A tyrosine on a short helical stretch was the most distinctive residue of the site, offering both an aromatic ring and a hydroxyl next to a pair of isoleucines. It belonged to the target, a PemK family protein from Bacilli, against which a 63-residue, three-helix minibinder was varied. Nothing here was measured: the structures were predictions, and each effect on binding was a computational judgement of the modelled interface.

Target sequence: MVRNPRQGDILLLNTAPRSGHEQTGKRPYIVLSHDIIADYSNVVTVSPISSTTRNYPLYVNINSQYEMKTTGKVLLDQLTTIDYEARECIFLEKAHDSLVEELLMKVRTVFQKVSK

Starting binder: GNSIDIEKFGKKMLKQIKDPKARKEFEKLLERLIKTDDSKEAMRLFLQMQSIFVEAIEREEES

Co-folded model of the target and the binder:
């Protein structure tokens, strides 16, 4: 039995099809939530990884110097929660620690409460 | 599409927090999360709730 998803895991997940024809293929997602969240709730907070060429402040490039198998950009404006027991999750790799730290720092900044 | 039932998720976590102060804080955020129509506010509240939960559980495990 595979252990519960851990922060920094890159998982291959299938998104629900919308039109029934569409390419509903599995996409890579990085787990950003703390391990306690997974262990106590069966839910993880993840962000998709995309090969998009679009640039946006909330898209974080996966630095090639990390020599990770997964490439592209982490789309922090598309954070979502998933029940990893209800979905097939395929482990791809553990992300480089520096990428995880960069993502967590940016999440904290972006989601700060706006002052009046 | 099927999203996570936020109220069910929140209540499951809430009942696992032993510290009364942390439970009250978590509950206030859950109430705001249920009411909001703004997806960015919803994610912000959800992240705050997770932070409170983690800190509370870590304190309990240290004792």
């Amino acid at each position: 039995m595979v252990r519960n998803p851990r922060q920094g895991d890159i998982l291959l997940l299938n998104t629900a099809p919308r039109s029934g024809h569409e390419q509903t293929g599995k996409r890579p997602y990085i787990v950003l939530s703390h391990d306690i969240i997974a262990d106590y709730s069966n839910v993880v907070t993840v962000s998709p990884i995309s090969s998009t060429t679009r640039n946006y402040p909330l898209y974080v490039n996966i630095n090639s110097q990390y020599e990770m198998k997964t490439t592209g950009k982490v789309l922090l404006d598309q954070l979502t929660t998933i029940d990893y027991e209800a979905r097939e999750c395929i482990f791809l790799e553990k992300a480089h620690d520096s990428l995880v730290e960069e993502l967590l720092m940016k999440v904290r900044t972006v989601f700060q409460k706006v002052s009046k | 599409g099927n999203s996570i039932d936020i109220e069910k998720f929140g209540k499951k976590m809430l009942k696992q927090i032993k510290d009364p102060k942390a439970r009250k804080e978590f509950e206030k955020l859950l109430e705001r999360l249920i009411k909001t129509d703004d997806s960015k506010e919803a994610m912000r509240l959800f992240l705050q709730m997770q932070s409170i939960f983690v800190e509370a559980i870590e304190r309990e495990e240290e004792s």

In the starting model, the binder's third helix supplied most of the interface. Its Phe53, Val54 and Ile57 covered the target patch around Ile36, Ile37 and that tyrosine, Tyr40, while its Met43 and Leu47 lay against target Phe111. The first helix met target Tyr40, Ser41 and Val43, and Ile4 in the binder's N-terminal loop reached the target strand carrying Thr81. Each round applied one or more swaps to the best design so far, called the reference, and was compared with it.

Round 1 paired L47D with Q50M, both in the third helix, and predicted binding was sharply reduced. Binder Leu47 had rested on target Phe111, while Gln50 had touched target Ile37 and hydrogen-bonded to Thr45. The variant could not be placed on the target with confidence, so it offered no new contacts to inspect. A carboxylate is a poor partner for an aromatic face, and methionine cannot reproduce an amide's hydrogen bonding, so either swap could have been responsible. The starting design remained the reference.

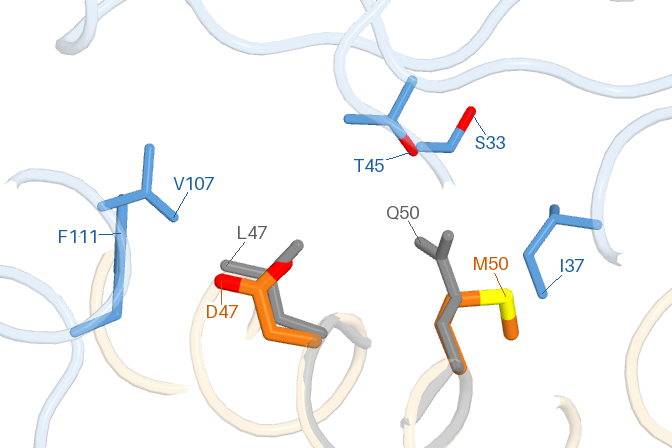
L47D and Q50M, with the variant laid onto the earlier pose, are shown with old side chains in gray, new ones in orange, and target Ser33, Ile37, Thr45, Val107 and Phe111 in blue. Each close-up shows one of several predicted models, with close polar atoms joined by dashes; a bond that most other predictions lack is treated as absent in the text.

Round 2 put N2F in the N-terminal loop, and the modelled interface improved greatly. Binder Asn2 had made no lasting contact, whereas Phe2 lay against target Thr81. Binder Gly1 and Ser3 also formed hydrogen bonds with the Thr81 backbone, although the bond from binder Glu58 to target His34 was lost. The ring may have helped settle the loop along the target strand, where main-chain groups could pair. N2F was carried forward.

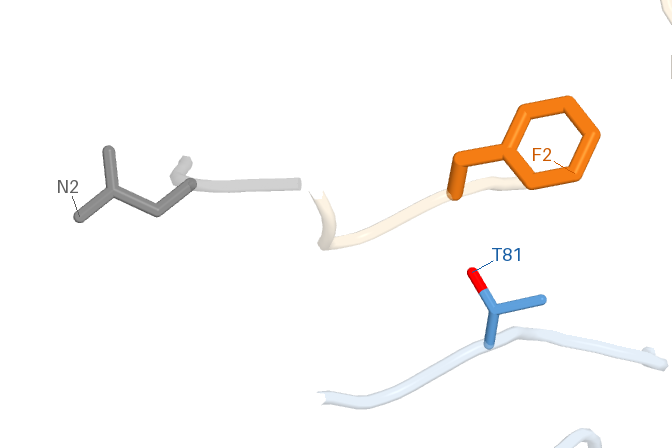
N2F is shown beside target Thr81, with the old binder laid onto the new pose.

With F9V in the first helix, the round 3 design was predicted to bind more tightly. Binder Phe9 had touched target Ser41 and Val43, and Val9 kept only Val43. Elsewhere, binder Met43 gained contact with target Thr80, while Met13 left target Tyr40 and the main-chain pairing of Gly1 and Ser3 with target Thr81 disappeared. These contacts did not readily explain the gain, but a compact side chain may have let the helix sit more comfortably over Val43. Val9 joined the reference.

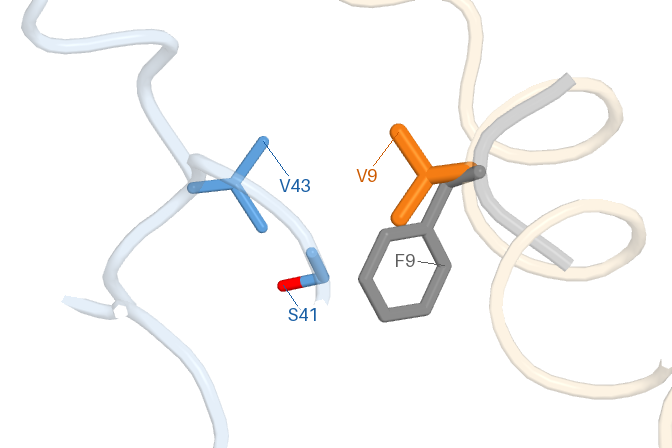
F9V is shown with target Ser41 and Val43.

Round 4 combined F53W and E61F in the third helix, and the modelled interface deteriorated severely. Binder Phe53 had nestled against target Ile36 and Tyr40, and Glu61 had hydrogen-bonded to the same tyrosine. No reliable bound arrangement emerged for the variant. The indole might have been too bulky, and a phenyl ring at 61 could not replace the hydrogen bond, but the two effects were not separable. Neither swap was kept.

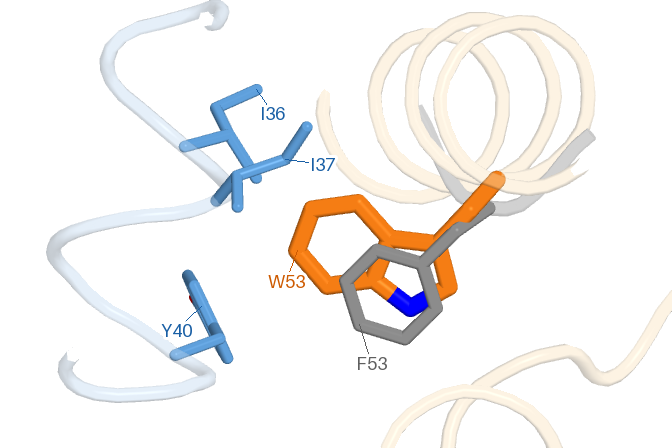
F53W is shown with target Ile36, Ile37 and Tyr40.

In round 5, R32E in the second helix came with F53G in the third, and predicted binding was greatly reduced. The binder's position on the target was again uncertain. Binder Arg32 had no regular target partner, so removal of the Phe53 ring from target Ile36 and Tyr40 seemed the likelier cause, especially as glycine also destabilizes helices. An effect of the charge reversal could not be excluded, and both swaps were dropped.

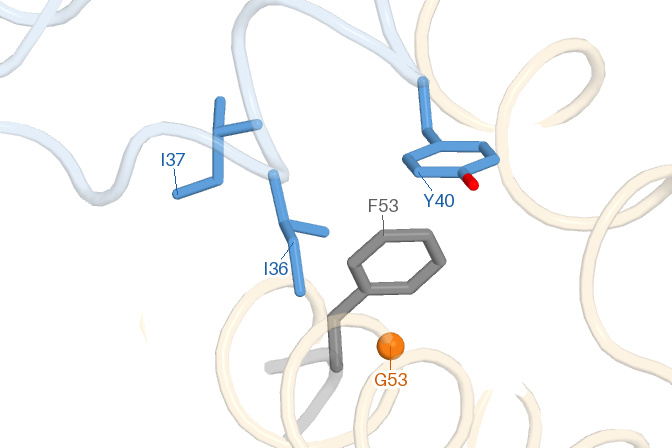
F53G is shown with target Ile36, Ile37 and Tyr40.

Round 6 introduced M13F in the first helix and S39D in the third, and predicted binding was improved. Binder Met13 had touched target Ser41; Phe13 kept that contact and also reached Ile37, a natural partner for a broad nonpolar ring. Neither serine nor aspartate at binder position 39 engaged the target consistently. The contacts pointed toward Phe13, but aspartate near the start of a helix can stabilize it, so the credit remained with the pair. Both entered the reference.

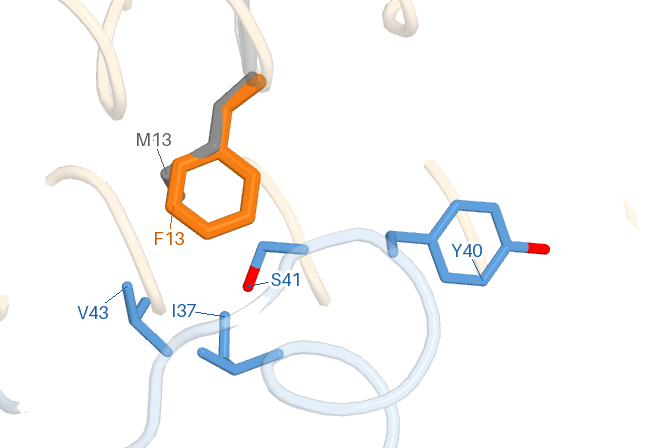
M13F is shown with target Ile37, Tyr40, Ser41 and Val43.

Round 7 made the first-helix swap Q16K, and the variant was predicted to bind more weakly. Binder Gln16 had both leaned on target Tyr40 and hydrogen-bonded to its backbone. Lys16 still lay against the tyrosine but lacked the bond, suggesting that the neutral amide had a reach and geometry that the longer, charged side chain could not match. Gln16 stayed.

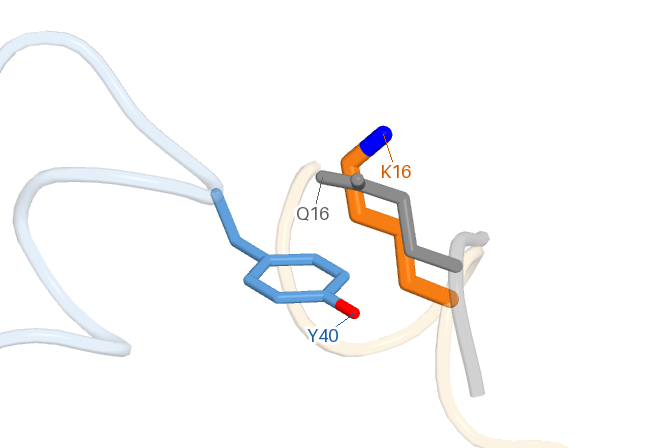
Q16K is shown beside target Tyr40.

K12R, also in the first helix, left predicted binding essentially unchanged in round 8. Binder Lys12 had only grazed target Tyr40, Ser41 and Asn42, while Arg12 made fuller contact with Ser41. Exchanging one long, flexible cation for another at this polar edge apparently mattered little, and the reference kept its lysine.

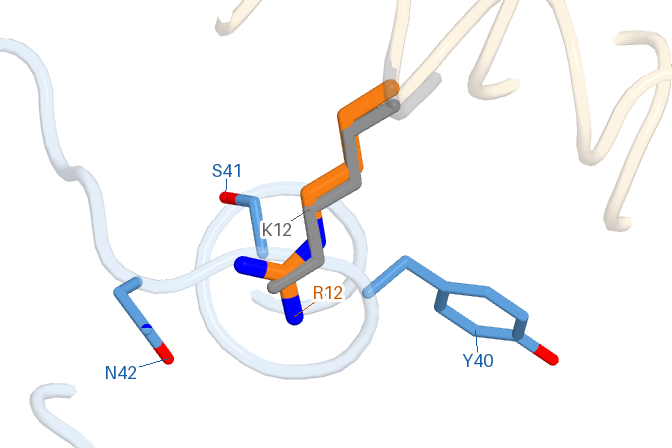
K12R is shown with target Tyr40, Ser41 and Asn42.

Round 9 repeated K12R alongside K40M in the third helix, and the modelled interface was about as good as before. Binder Arg12 again met target Ser41, and Met40 settled against target Phe111, which Lys40 had only brushed. Methionine generally suits an aromatic neighbour, yet the added contact brought no evident benefit. Neither swap was adopted.

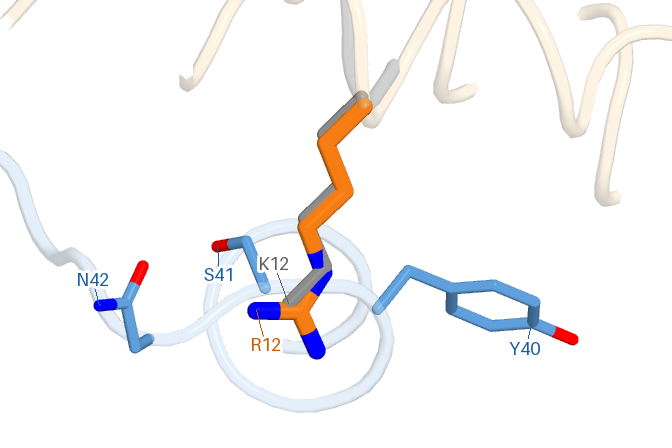
K12R, one of this round's two swaps, is shown with target Tyr40, Ser41 and Asn42.

Round 10 brought together V9F in the first helix and E61L near the end of the third, and predicted binding was reduced. Binder Phe9 touched target Val43, as valine had. Leu61 only skimmed target Tyr40, where glutamate had made a hydrogen bond. The missing bond and the return of the ring removed in round 3 were both plausible costs, and the reference stood.

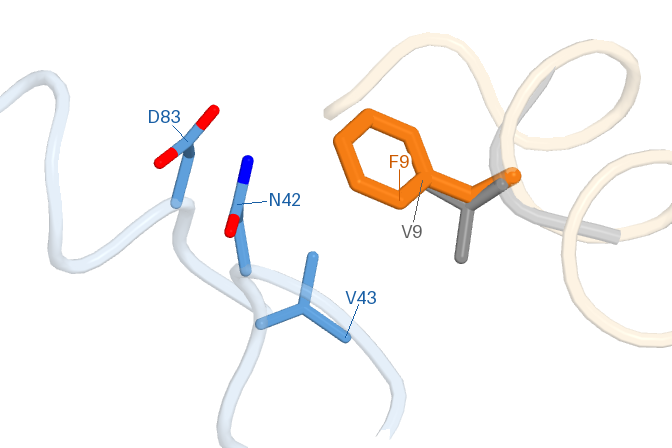
V9F is shown with target Asn42, Val43 and Asp83.

The round 11 design carried M43E and V54I in the third helix and was predicted to bind far more weakly. Binder Met43 had fitted among target Leu79, Thr80 and Phe111, but Glu43 kept only a faint contact with Leu79. Binder Ile54 met the same target residues as valine had: His34, Ile36 and Ile37. Binder Arg44 also lost target Phe111, and Ser3 lost its bond to the target Thr81 backbone. A charge in a largely nonpolar patch was the likelier problem, although crowding by isoleucine remained possible. Both swaps were discarded.

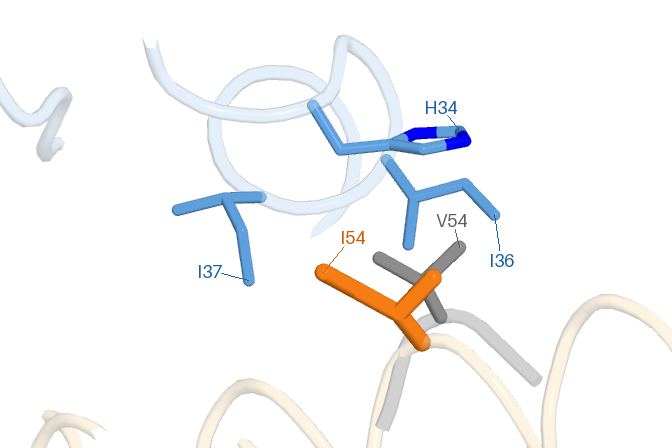
V54I is shown with target His34, Ile36 and Ile37.

In round 12, with R44T in the third helix, the modelled interface deteriorated. Binder Arg44 had lain against target Phe111, which the short Thr44 hardly reached, and neighbouring Met43 lost that ring as well. Arginine can offer an aromatic ring both a long aliphatic stem and a flat cationic group, so its reach probably mattered here. Arg44 was retained.

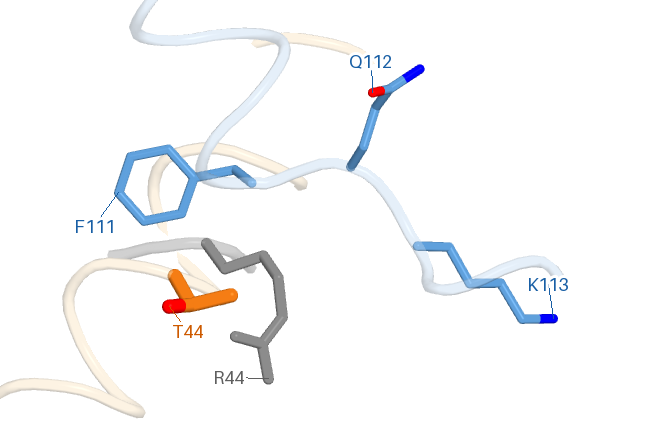
R44T is shown with target Phe111, Gln112 and Lys113.

Round 13 altered the N-terminal loop with G1S and I4A, and predicted binding was roughly unchanged. The backbone hydrogen bond between binder Gly1 and target Thr80 gave way to a glancing contact between Ser1 and target Arg87. Compared with isoleucine, binder Ala4 lost target Val43 and Asp83, kept Thr81 and Ile82, and gained a main-chain bond to Thr81. Binder Ser3 lost its own bond to Thr81, while Phe2 gained target Thr15, Tyr29 and Ile82. The loop appeared to have found a different but comparable arrangement, and the reference was left as it was.

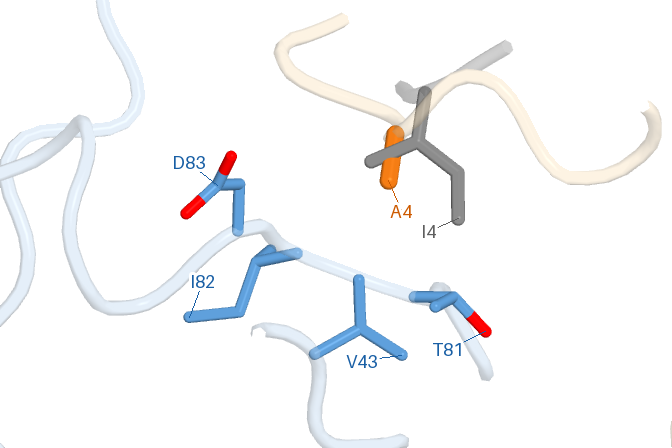
I4A is shown with target Val43, Thr81, Ile82 and Asp83.

Round 14 took K40M alone, and the modelled interface held about level. As in round 9, binder Met40 made closer contact with target Phe111 than lysine had. Binder Met43, Arg44 and Leu47 already surrounded that ring, which may have left little to gain. The swap was not kept.

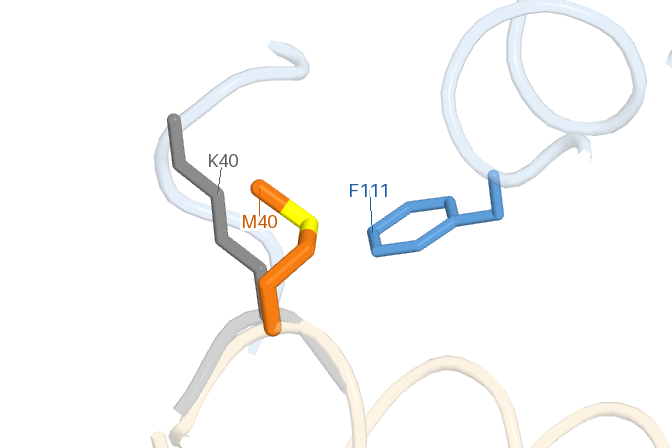
K40M is shown beside target Phe111.

Round 15 took V9F alone, and predicted binding was strongly reduced. Both binder side chains touched target Val43, so the contacts did not explain the size of the loss. The direction agreed with round 3, suggesting that the ring was harder to accommodate than valine. It also meant that the loss in round 10 could not be taken as evidence against E61L. Val9 remained.

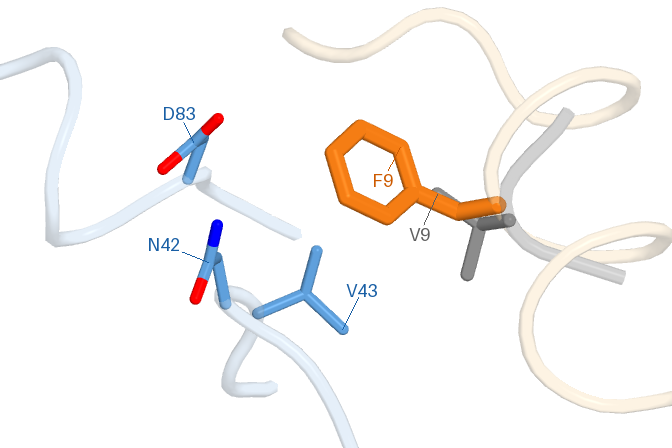
V9F, as a single swap, is shown with target Asn42, Val43 and Asp83.

With F46Y in the third helix, the round 16 design was predicted to bind more weakly. Binder Tyr46 sat against target Thr81 as phenylalanine had, while Phe13 gained target Val43 and Met43 lost target Thr80. No hydrogen bond to the target appeared for the added hydroxyl, which may have been costly to bury or may have nudged nearby packing. Phe46 stayed.

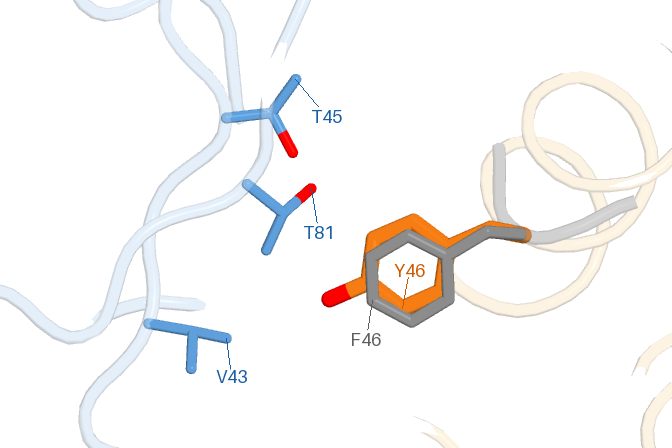
F46Y is shown with target Val43, Thr45 and Thr81.

The best design overall was the one from round 6, carrying N2F, F9V, M13F and S39D. It was predicted to bind far more tightly than the start, and its interface was modelled with confidence.

Final binder: GFSIDIEKVGKKFLKQIKDPKARKEFEKLLERLIKTDDDKEAMRLFLQMQSIFVEAIEREEES

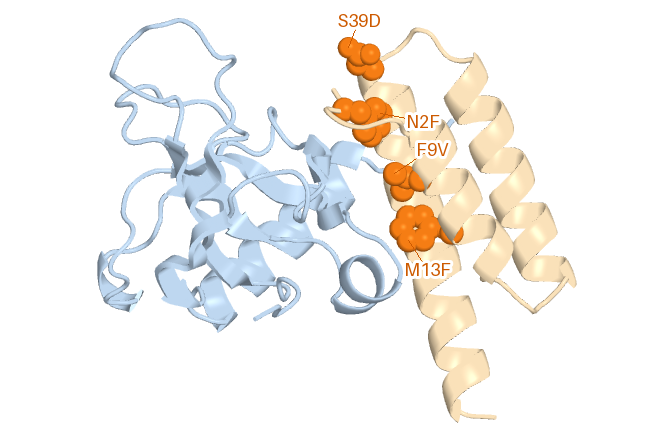
The whole final complex is shown with the target in pale blue, the binder in pale orange, and side chains that differ from the start as orange spheres.

Taken together, the predictions favored a binder whose third helix covered two nonpolar patches. Binder Phe53, Val54 and Ile57 lay over target Ile36, Ile37 and Tyr40, while Met43, Leu47 and the long Arg44 gathered around target Phe111. Between them, phenylalanine was preferred to tyrosine at binder position 46. In the first helix, the models favored a small hydrophobic residue at 9, phenylalanine at 13 (tested only with Asp39), and a glutamine at 16 that could bond to the target Tyr40 backbone. Binder Gln50 and Glu61 added hydrogen bonds to target Thr45 and Tyr40, though their separate worth was not established. The loop along target Thr80 to Asp83 tolerated some rearrangement and benefited greatly from phenylalanine at 2, even though that ring was not a steady contact in the final model.

The predictions disfavored a bulky ring at binder position 9, lysine at 16, a short threonine at 44 and an added hydroxyl at 46. On the less direct evidence of paired swaps, they also argued against acidic residues at 43 or 47 and against removing or enlarging the ring at 53. Extra contact at positions 12 and 40 brought no predicted gain.